# Minibinder design against a Mur ligase C-terminal domain-containing protein

The target is the Mur ligase C-terminal domain-containing protein from Atribacteria bacterium.

Target sequence: MWSEIYYYIDFAHNYHGLESILQNLRSFASHNIITVFGHGGEKYNKVRVTIGEVIGTYSDYVVITADNPKSEDPVEIAQEIERGVKKTGKDYIIITDRVKAIEHALEKAEEGDILLIAGKGPENEQIYHNRVIHHNDEEVVRNILTGR

Starting binder: PENYEDFEFTLRYLDKDGEFQEVEFKGRVYKDSDGETVLEAPAVDDPNMTLSEHLKKVHEELQ

Co-folded model of the target and the binder:
């Protein structure tokens, strides 16, 4: 049995959908839940600690990474999320390179685990201060799983 | 219910046939009469199926 992989994106400025997904996954997960999460820059940053608490509460392992940092420092965004995860005592890692973060999560995952890759869904870009790069979570996963 | 927040989110996953599926959920969050936080997020395409029922169905199909 391979790991189940879910891609989550929400269109509201809150964490309720993510919390609900994780609560439900937790209710039937027979193995570990690994969550890859980054938050966008120029968004309501006060929610980041709460998001970190949610993902740490319902996950067995958290990979904190970048989404679209825009004008913000991706390390600083990750550290705000980290503050929330730390409150839960759950194991985590910060890998701001989103491709490497997903690769790490896939390497960590074992048969029967659930992997949640949150924040971007079908988006095809990462937006930084001075550049926009091509990035699609589903392509990254497919490329890794096929050895590309 | 009174005093609720609306939200929407999308879940995507790879089905057993290797095809990506996408489900949109539209929900709300409120406090019930006991003060507990309640989250209701039915799927937009099947409003009779709760988020919990939908995720469990997907999980079972991927087994």
């Amino acid at each position: 049995m391979w790991s189940e992989i879910y891609y989550y994106i929400d269109f509201a400025h809150n964490y309720h959908g993510l919390e609900s997904i994780l609560q439900n996954l937790r209710s039937f997960a027979s193995h570990n839940i690994i969550t890859v999460f980054g938050h966008g820059g120029e968004k309501y940053n006060k929610v980041r600690v709460t998001i970190g608490e949610v993902i740490g509460t319902y996950s067995d392992y958290v990979v904190i990474t970048a989404d679209n940092p825009k004008s913000e420092d991706p390390v600083e965004i990750a550290q705000e999320i980290e503050r929330g995860v730390k409150k839960t005592g759950k194991d985590y890692i910060i890998i701001t390179d989103r491709v490497k973060a997903i690769e790490h999560a896939l390497e960590k995952a074992e048969e029967g685990d659930i992997l949640l890759i949150a924040g971007k869904g079908p988006e095809n870009e990462q937006i930084y201060h001075n550049r926009v790069i091509h990035h699609n979570d589903e392509e990254v996963v497919r490329n890794i799983l096929t050895g590309r | 219910p009174e005093n609720y927040e609306d939200f929407e989110f999308t879940l995507r996953y790879l089905d057993k046939d290797g095809e990506f599926q996408e489900v949109e959920f539209k929900g709300r969050v409120y406090k019930d009469s006991d003060g507990e936080t309640v989250l209701e997020a039915p799927a937009v395409d099947d409003p009779n199926m709760t988020l919990s029922e939908h995720l469990k169905k997907v999980h079972e199909e991927l087994q």

All structures and changes in binding described here are computed, not measured.

Step 1. Ser52 to Ala and Leu55 to Ser alter the binder's helix, where Ser52 hydrogen-bonds to target Asn24 and Leu55 rests against target Ile21, Asn24 and Phe28. Per the model, the pair probably impairs recognition severely, and the starting binder remains the running best. The variant cannot be placed reliably. Losing a hydroxyl and a hydrophobic anchor could each contribute.

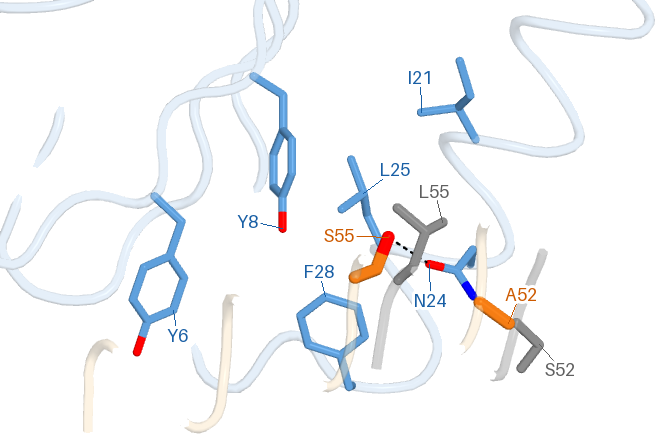
Leu55 to Ser and Ser52 to Ala near target Ile21, Asn24 and Phe28, with old side chains gray, new ones orange and target residues blue. Throughout, dashed lines are the polar contacts of just the one model drawn; a bond that most other predictions lack is treated as absent in the text.

Step 2. Glu5 to Tyr changes a first-strand residue that grazes target His16, and Leu51 to Ala shortens a helix residue touching target Ser20, Ile21 and Asn24. In silico, affinity falls far below the running best, and both are dropped. No dependable binding position emerges. Alanine may leave a gap between the helices, though the tyrosine could also matter.

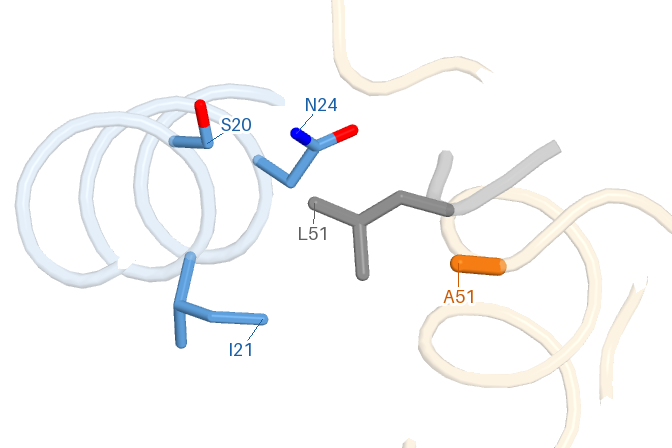
Leu51 to Ala beside target Ser20, Ile21 and Asn24.

Step 3. Ala43 to Pro affects a binder loop residue with no lasting target contact. Relative to the running best, predicted binding improves, and Pro43 is carried forward. Proline makes no stable contact either, but binder Leu11 now reaches target Tyr8. The effect is presumably indirect, perhaps because proline stiffens the loop.

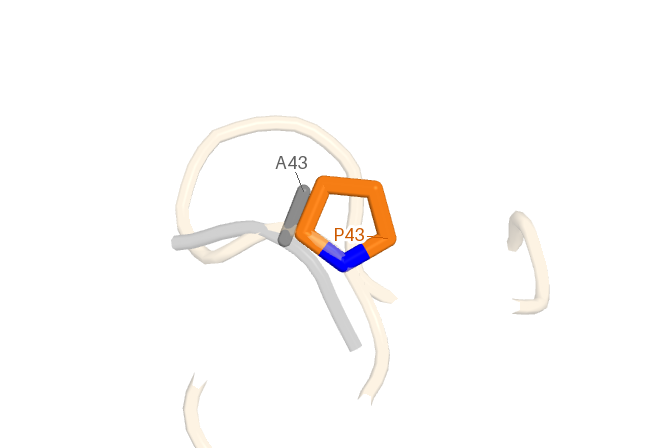
Ala43 to Pro, with no target residue near enough to draw.

Step 4. Leu62 to Glu replaces a residue at the end of the binder's helix that leans on target Glu4. Per the model, this probably impairs recognition, so leucine stays. Glu62 has no consistent target partner, although binder Phe7 and Leu55 gain contacts. A carboxylate is likely repelled by the target's glutamate.

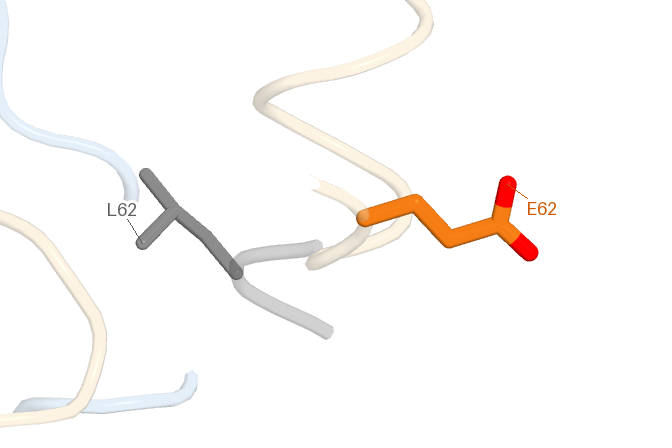
Leu62 to Glu, with the old binder overlaid on the new pose and no target residue near enough to draw.

Step 5. Leu39 to Glu changes the binder's fourth strand where it touches target His16 and Glu19. In silico, affinity declines relative to the running best, and the substitution is discarded. Glu39 holds no stable contact, the binder moves, and the backbone hydrogen bond from its Thr10 to target Ile9 disappears. Negative charge near the target's Glu19 is a plausible cause.

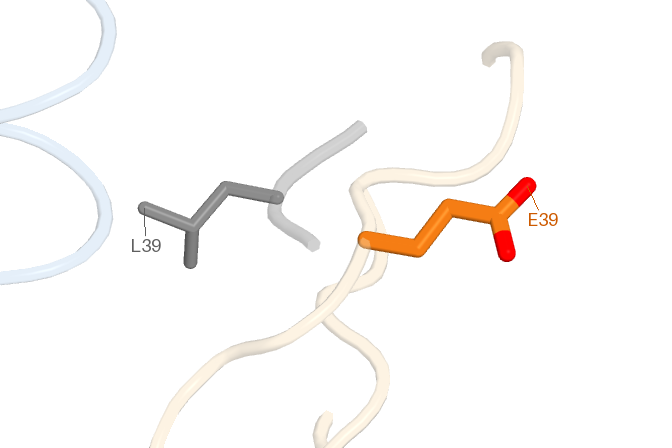
Leu39 to Glu, with the old binder superposed on the new pose and no target residue within drawing range.

Step 6. Leu11 to Phe enlarges a first-strand side chain lying among target Tyr6, Tyr8 and Ile21. Against the running best, predicted binding deteriorates, and leucine is retained. Phe11 keeps only the target's Tyr8, while binder Phe9 loses contacts and Thr10 loses its backbone bond to target Ile9. A rigid ring seems to fit this space less well than branched leucine.

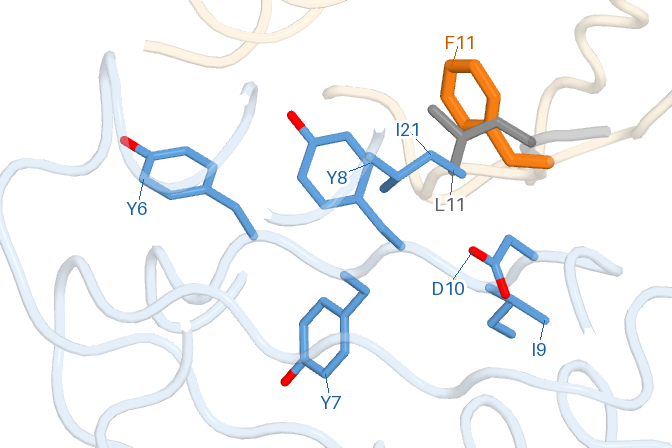
Leu11 to Phe among target Tyr6, Tyr8 and Ile21.

Step 7. Phe7 to Tyr adds a hydroxyl to a first-strand ring resting on target His16 and Gly17, and Lys56 to Tyr replaces a helix residue that just brushes target Phe28. Per the model, the pair probably enhances recognition, and both join the running best. Binder Tyr7 keeps the old contacts, reaches target Ala12, and hydrogen-bonds to target Asp10, Asn14 and the Gly17 backbone. Binder Tyr56 settles against target Phe28, while Leu39 and Leu51 loosen their hold. Polar partners for the hydroxyl and an aromatic partner for Tyr56 could both help, so neither substitution can take sole credit.

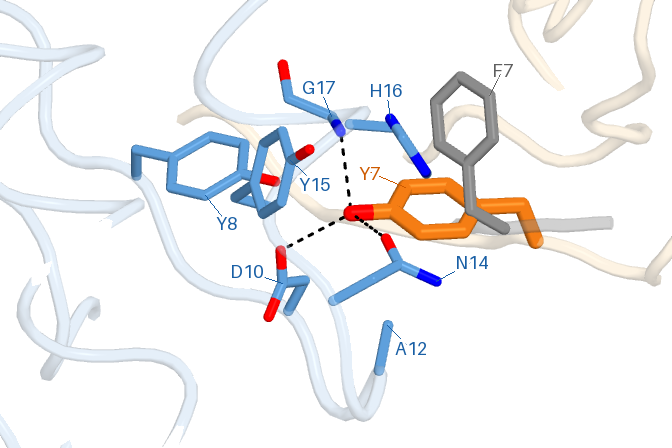
Phe7 to Tyr near target Asp10, Ala12, Asn14, His16 and Gly17.

Step 8. Phe9 to Trp enlarges the first-strand ring lodged among target Tyr8, Asp10, Gly17 and Ile21. It comes with Leu51 to Ile, at a position now only skimming target Ser20, Ile21 and Asn24. In silico, affinity drops far below the running best, and neither is kept. Trp9 retains only target Asp10 and Ile21, and Ile51 just grazes target Asn24. The binder shifts and its Tyr7 loses hydrogen bonds, possibly because the indole is too bulky.

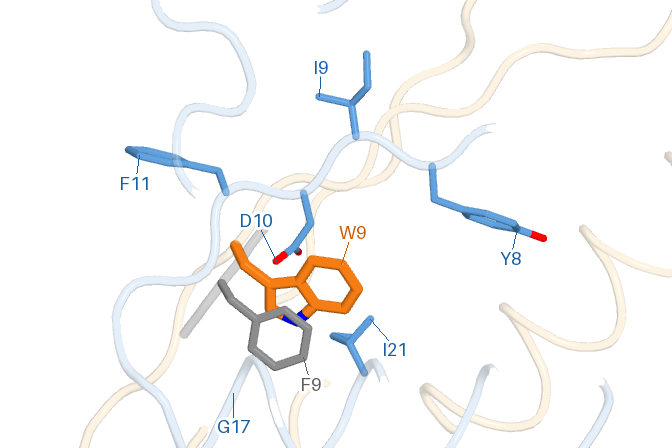
Phe9 to Trp among target Tyr8, Asp10, Gly17 and Ile21.

Step 9. Phe20 to Trp changes a second-strand residue lying against target Tyr7 and Glu138. Compared with the running best, predicted binding is essentially unchanged, and phenylalanine stays. Trp20 touches the same target residues. The site apparently has room for a larger ring but gains nothing from it.

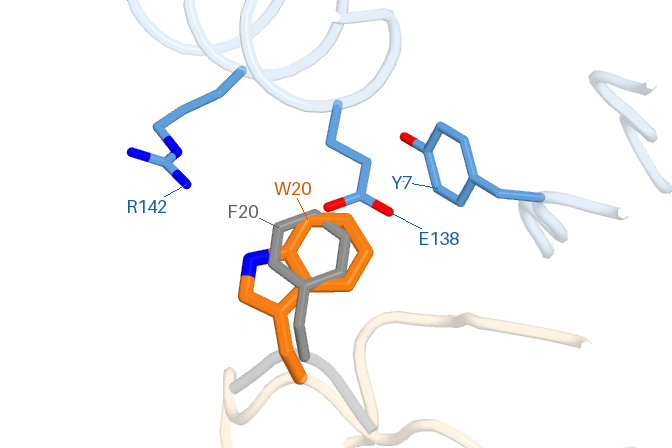
Phe20 to Trp beside target Tyr7, Glu138 and Arg142.

Step 10. Val29 to Tyr enlarges a third-strand residue touching target His16, and Ser52 to Leu removes the hydroxyl bonded to target Asn24. Per the model, the pair probably impairs recognition greatly, and it is set aside. Tyr29 still meets target His16 and Leu52 contacts target Asn24 and Phe28, but the binder moves and its Tyr7 loses bonds to target Asp10 and Asn14. Added bulk at either position, or the missing serine bond, may be responsible.

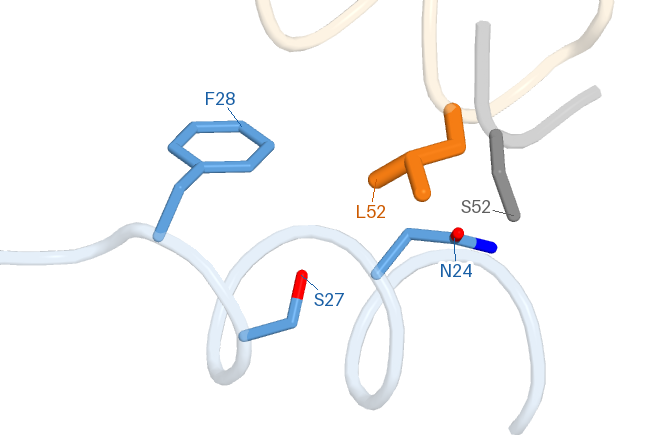
Ser52 to Leu near target Asn24, Ser27 and Phe28.

Step 11. Tyr7 to Asn removes the binder ring that covers target His16 and Gly17 and bonds to target Asp10 and Asn14. His59 to Arg replaces a helix residue that bonds to target Glu4 and touches target Phe28. In silico, affinity declines steeply relative to the running best, so neither is adopted. Asn7 bonds to target Ser20 and the Gly17 backbone, and Arg59 contacts target Tyr6 and bonds to the Phe28 backbone. The binder shifts and its Thr10 unpairs from target Ile9, suggesting that new polar bonds do not make up for the original fit.

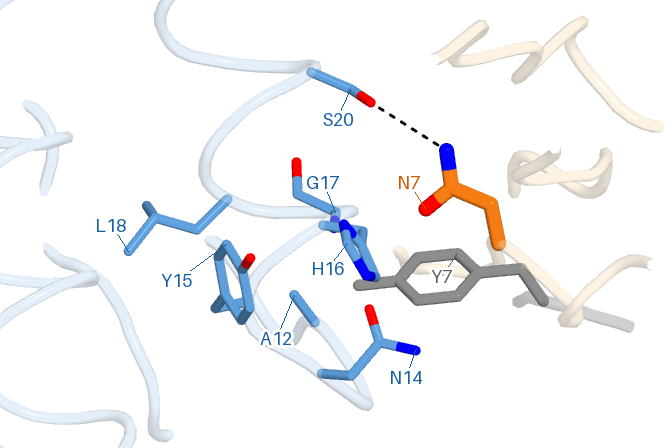
Tyr7 to Asn near target Asn14, His16, Gly17 and Ser20.

Step 12. Arg12 to Asn replaces a first-strand residue that pairs with the backbone of target Tyr7, touches target Pro122 and forms a salt bridge with target Glu138. Leu62 to Tyr changes the helix contact with target Glu4. Relative to the running best, predicted binding deteriorates sharply, and both are dropped. The binder slides, pairing Asn12 with target Tyr8 and bringing Tyr62 to target Ser3 and Ile5. Short, neutral asparagine cannot form the salt bridge, which probably contributes, although its effect is not isolated.

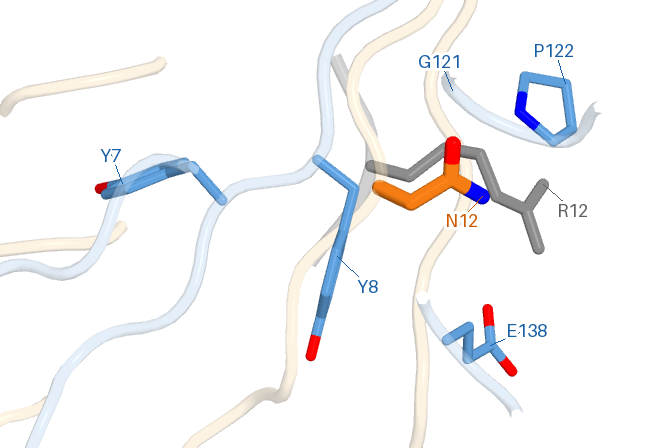
Arg12 to Asn near target Tyr7, Tyr8, Pro122 and Glu138.

Step 13. Leu11 to Met changes the binder's contact with target Tyr6, Tyr8 and Ile21, while Leu39 to Gln affects a residue now only loosely touching target His16, Gly17 and Ser20. Per the model, the pair probably impairs recognition badly, and both leucines remain. Met11 misses target Tyr8, Gln39 makes only glancing contacts, and binder Tyr7 loses bonds to target Asp10 and Asn14. As in steps 5 and 6, leucine may suit these positions better, but the two effects cannot be separated.

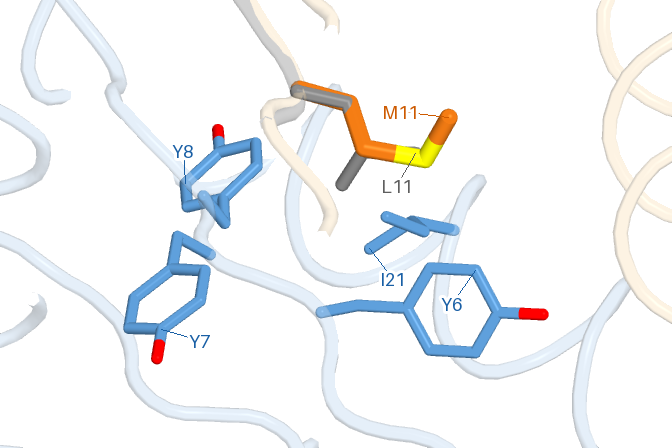
Leu11 to Met among target Tyr6, Tyr8 and Ile21.

Step 14. Phe9 to Trp is now made alone, at the site bounded by target Tyr8, Asp10, Gly17 and Ile21. In silico, affinity is far lower than for the running best, and phenylalanine stays. Trp9 touches only target Tyr8 and Ile21, and binder Leu11 loses that isoleucine. The indole likely overfills the site and could by itself explain step 8.

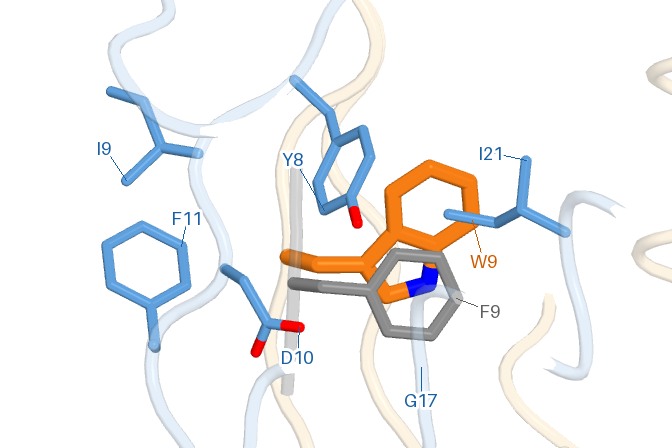
Phe9 to Trp beside target Tyr8, Asp10, Gly17 and Ile21.

Step 15. Glu8 to Met changes a first-strand residue in faint contact with target Asp10 and Phe11, and Leu62 to Phe puts a ring at the helix position next to target Glu4. Against the running best, predicted binding deteriorates greatly, and the pair is discarded. The model finds no convincing placement, so there are no contacts to explain the loss.

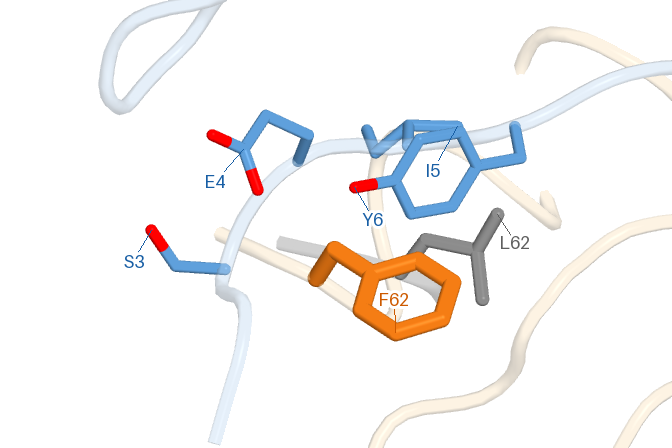
Leu62 to Phe near target Ser3, Glu4, Ile5 and Tyr6.

Step 16. Tyr7 to Asp swaps the binder ring spanning target Asp10, Ala12, Asn14, His16 and Gly17 for a short acid. Per the model, this probably impairs recognition severely, so tyrosine is retained. Asp7 keeps only a hydrogen bond to target Asn14, and the binder shifts, loosening its Phe9 and Thr10. Together with step 11, this suggests a need for the ring's reach and flat surface; the target's Asp10 may also repel the charge.

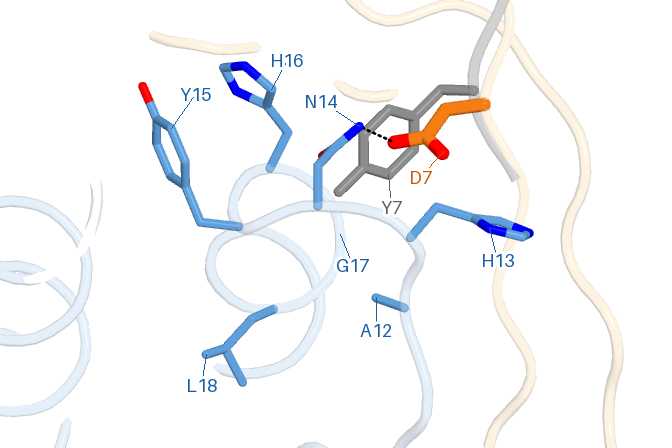
Tyr7 to Asp near target Ala12, Asn14, His16 and Gly17.

Step 17. Phe9 to Tyr adds a hydroxyl to the binder ring enclosed by target Tyr8, Asp10, Gly17 and Ile21. In silico, affinity falls well short of the running best, a large loss, and the substitution is dropped. Tyr9 keeps only target Ile21, and the strand slips so that binder Arg12 pairs with target Ile9. As with tryptophan, the site seems too snug for anything larger or more polar than phenylalanine.

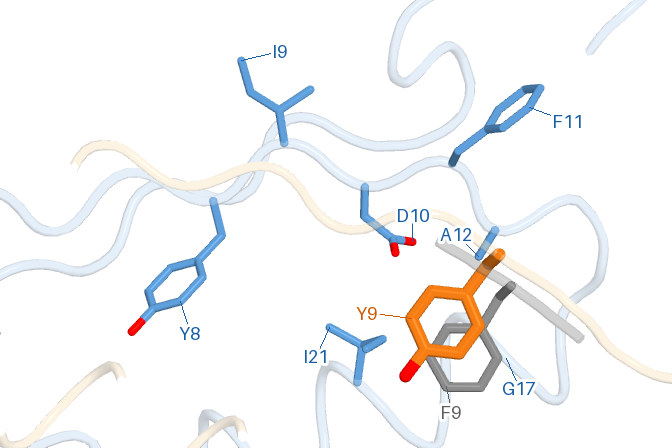
Phe9 to Tyr among target Tyr8, Asp10, Gly17 and Ile21.

Step 18. Phe20 to Ile removes the second-strand ring that touches target Tyr7 and Glu138. Relative to the running best, predicted binding improves, and Ile20 is kept. It contacts only target Glu138, and the strand pairing moves by one residue: binder Thr10, Arg12 and Leu14 now pair with target Asp10, Tyr8 and Tyr6. Binder Glu5 gains a hydrogen bond to target His13, while binder Tyr7 trades its bond to target Asp10 for one to the Asn14 backbone. A smaller, strand-favoring side chain may allow this arrangement, though the contacts do not establish why it is preferred.

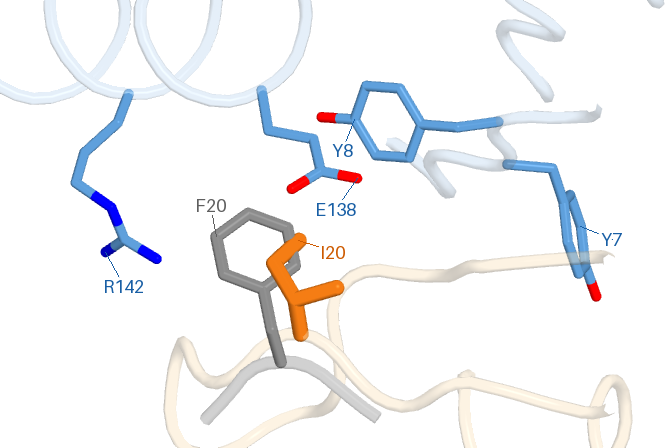
Phe20 to Ile near target Tyr7, Tyr8, Glu138 and Arg142.

The best design overall combines Phe7 to Tyr, Phe20 to Ile, Ala43 to Pro and Lys56 to Tyr. It is predicted to bind far better than the starting binder, with a confidently modelled interface.

Final binder: PENYEDYEFTLRYLDKDGEIQEVEFKGRVYKDSDGETVLEAPPVDDPNMTLSEHLYKVHEELQ

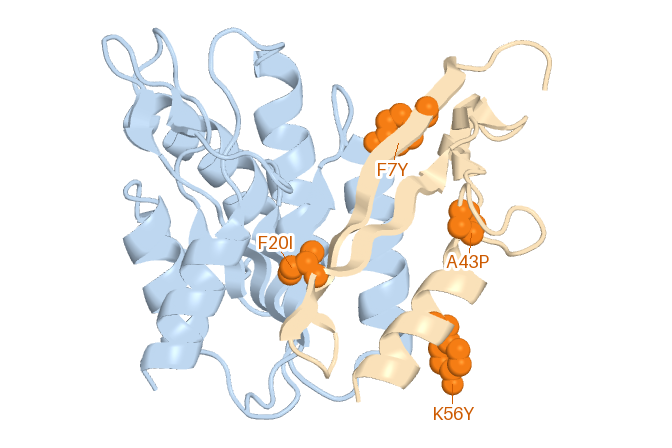
The final complex, with the target pale blue, the binder pale orange and side chains that differ from the start as orange spheres.

The predictions favor a binder that pairs its first strand with the target's Tyr6 to Asp10 strand and lays its helix against target Ile21, Asn24 and Phe28. On the binder's strand, they favor tyrosine at 7, combining a flat ring with hydrogen bonding near target Asn14 and Gly17, and phenylalanine at 9 and leucine at 11, both against target Ile21. Nearby, isoleucine is preferred to an aromatic at binder position 20, and proline suits the loop at 43. Arg12, which bridges to target Glu138, and the helix residues Ser52, Leu55, Tyr56 and His59 also appear worth keeping, although each is tested only alongside another substitution.

The predictions disfavor short polar side chains at binder position 7, larger rings at 9, phenylalanine at 11, and glutamate at 39 or 62, where the target presents glutamates of its own.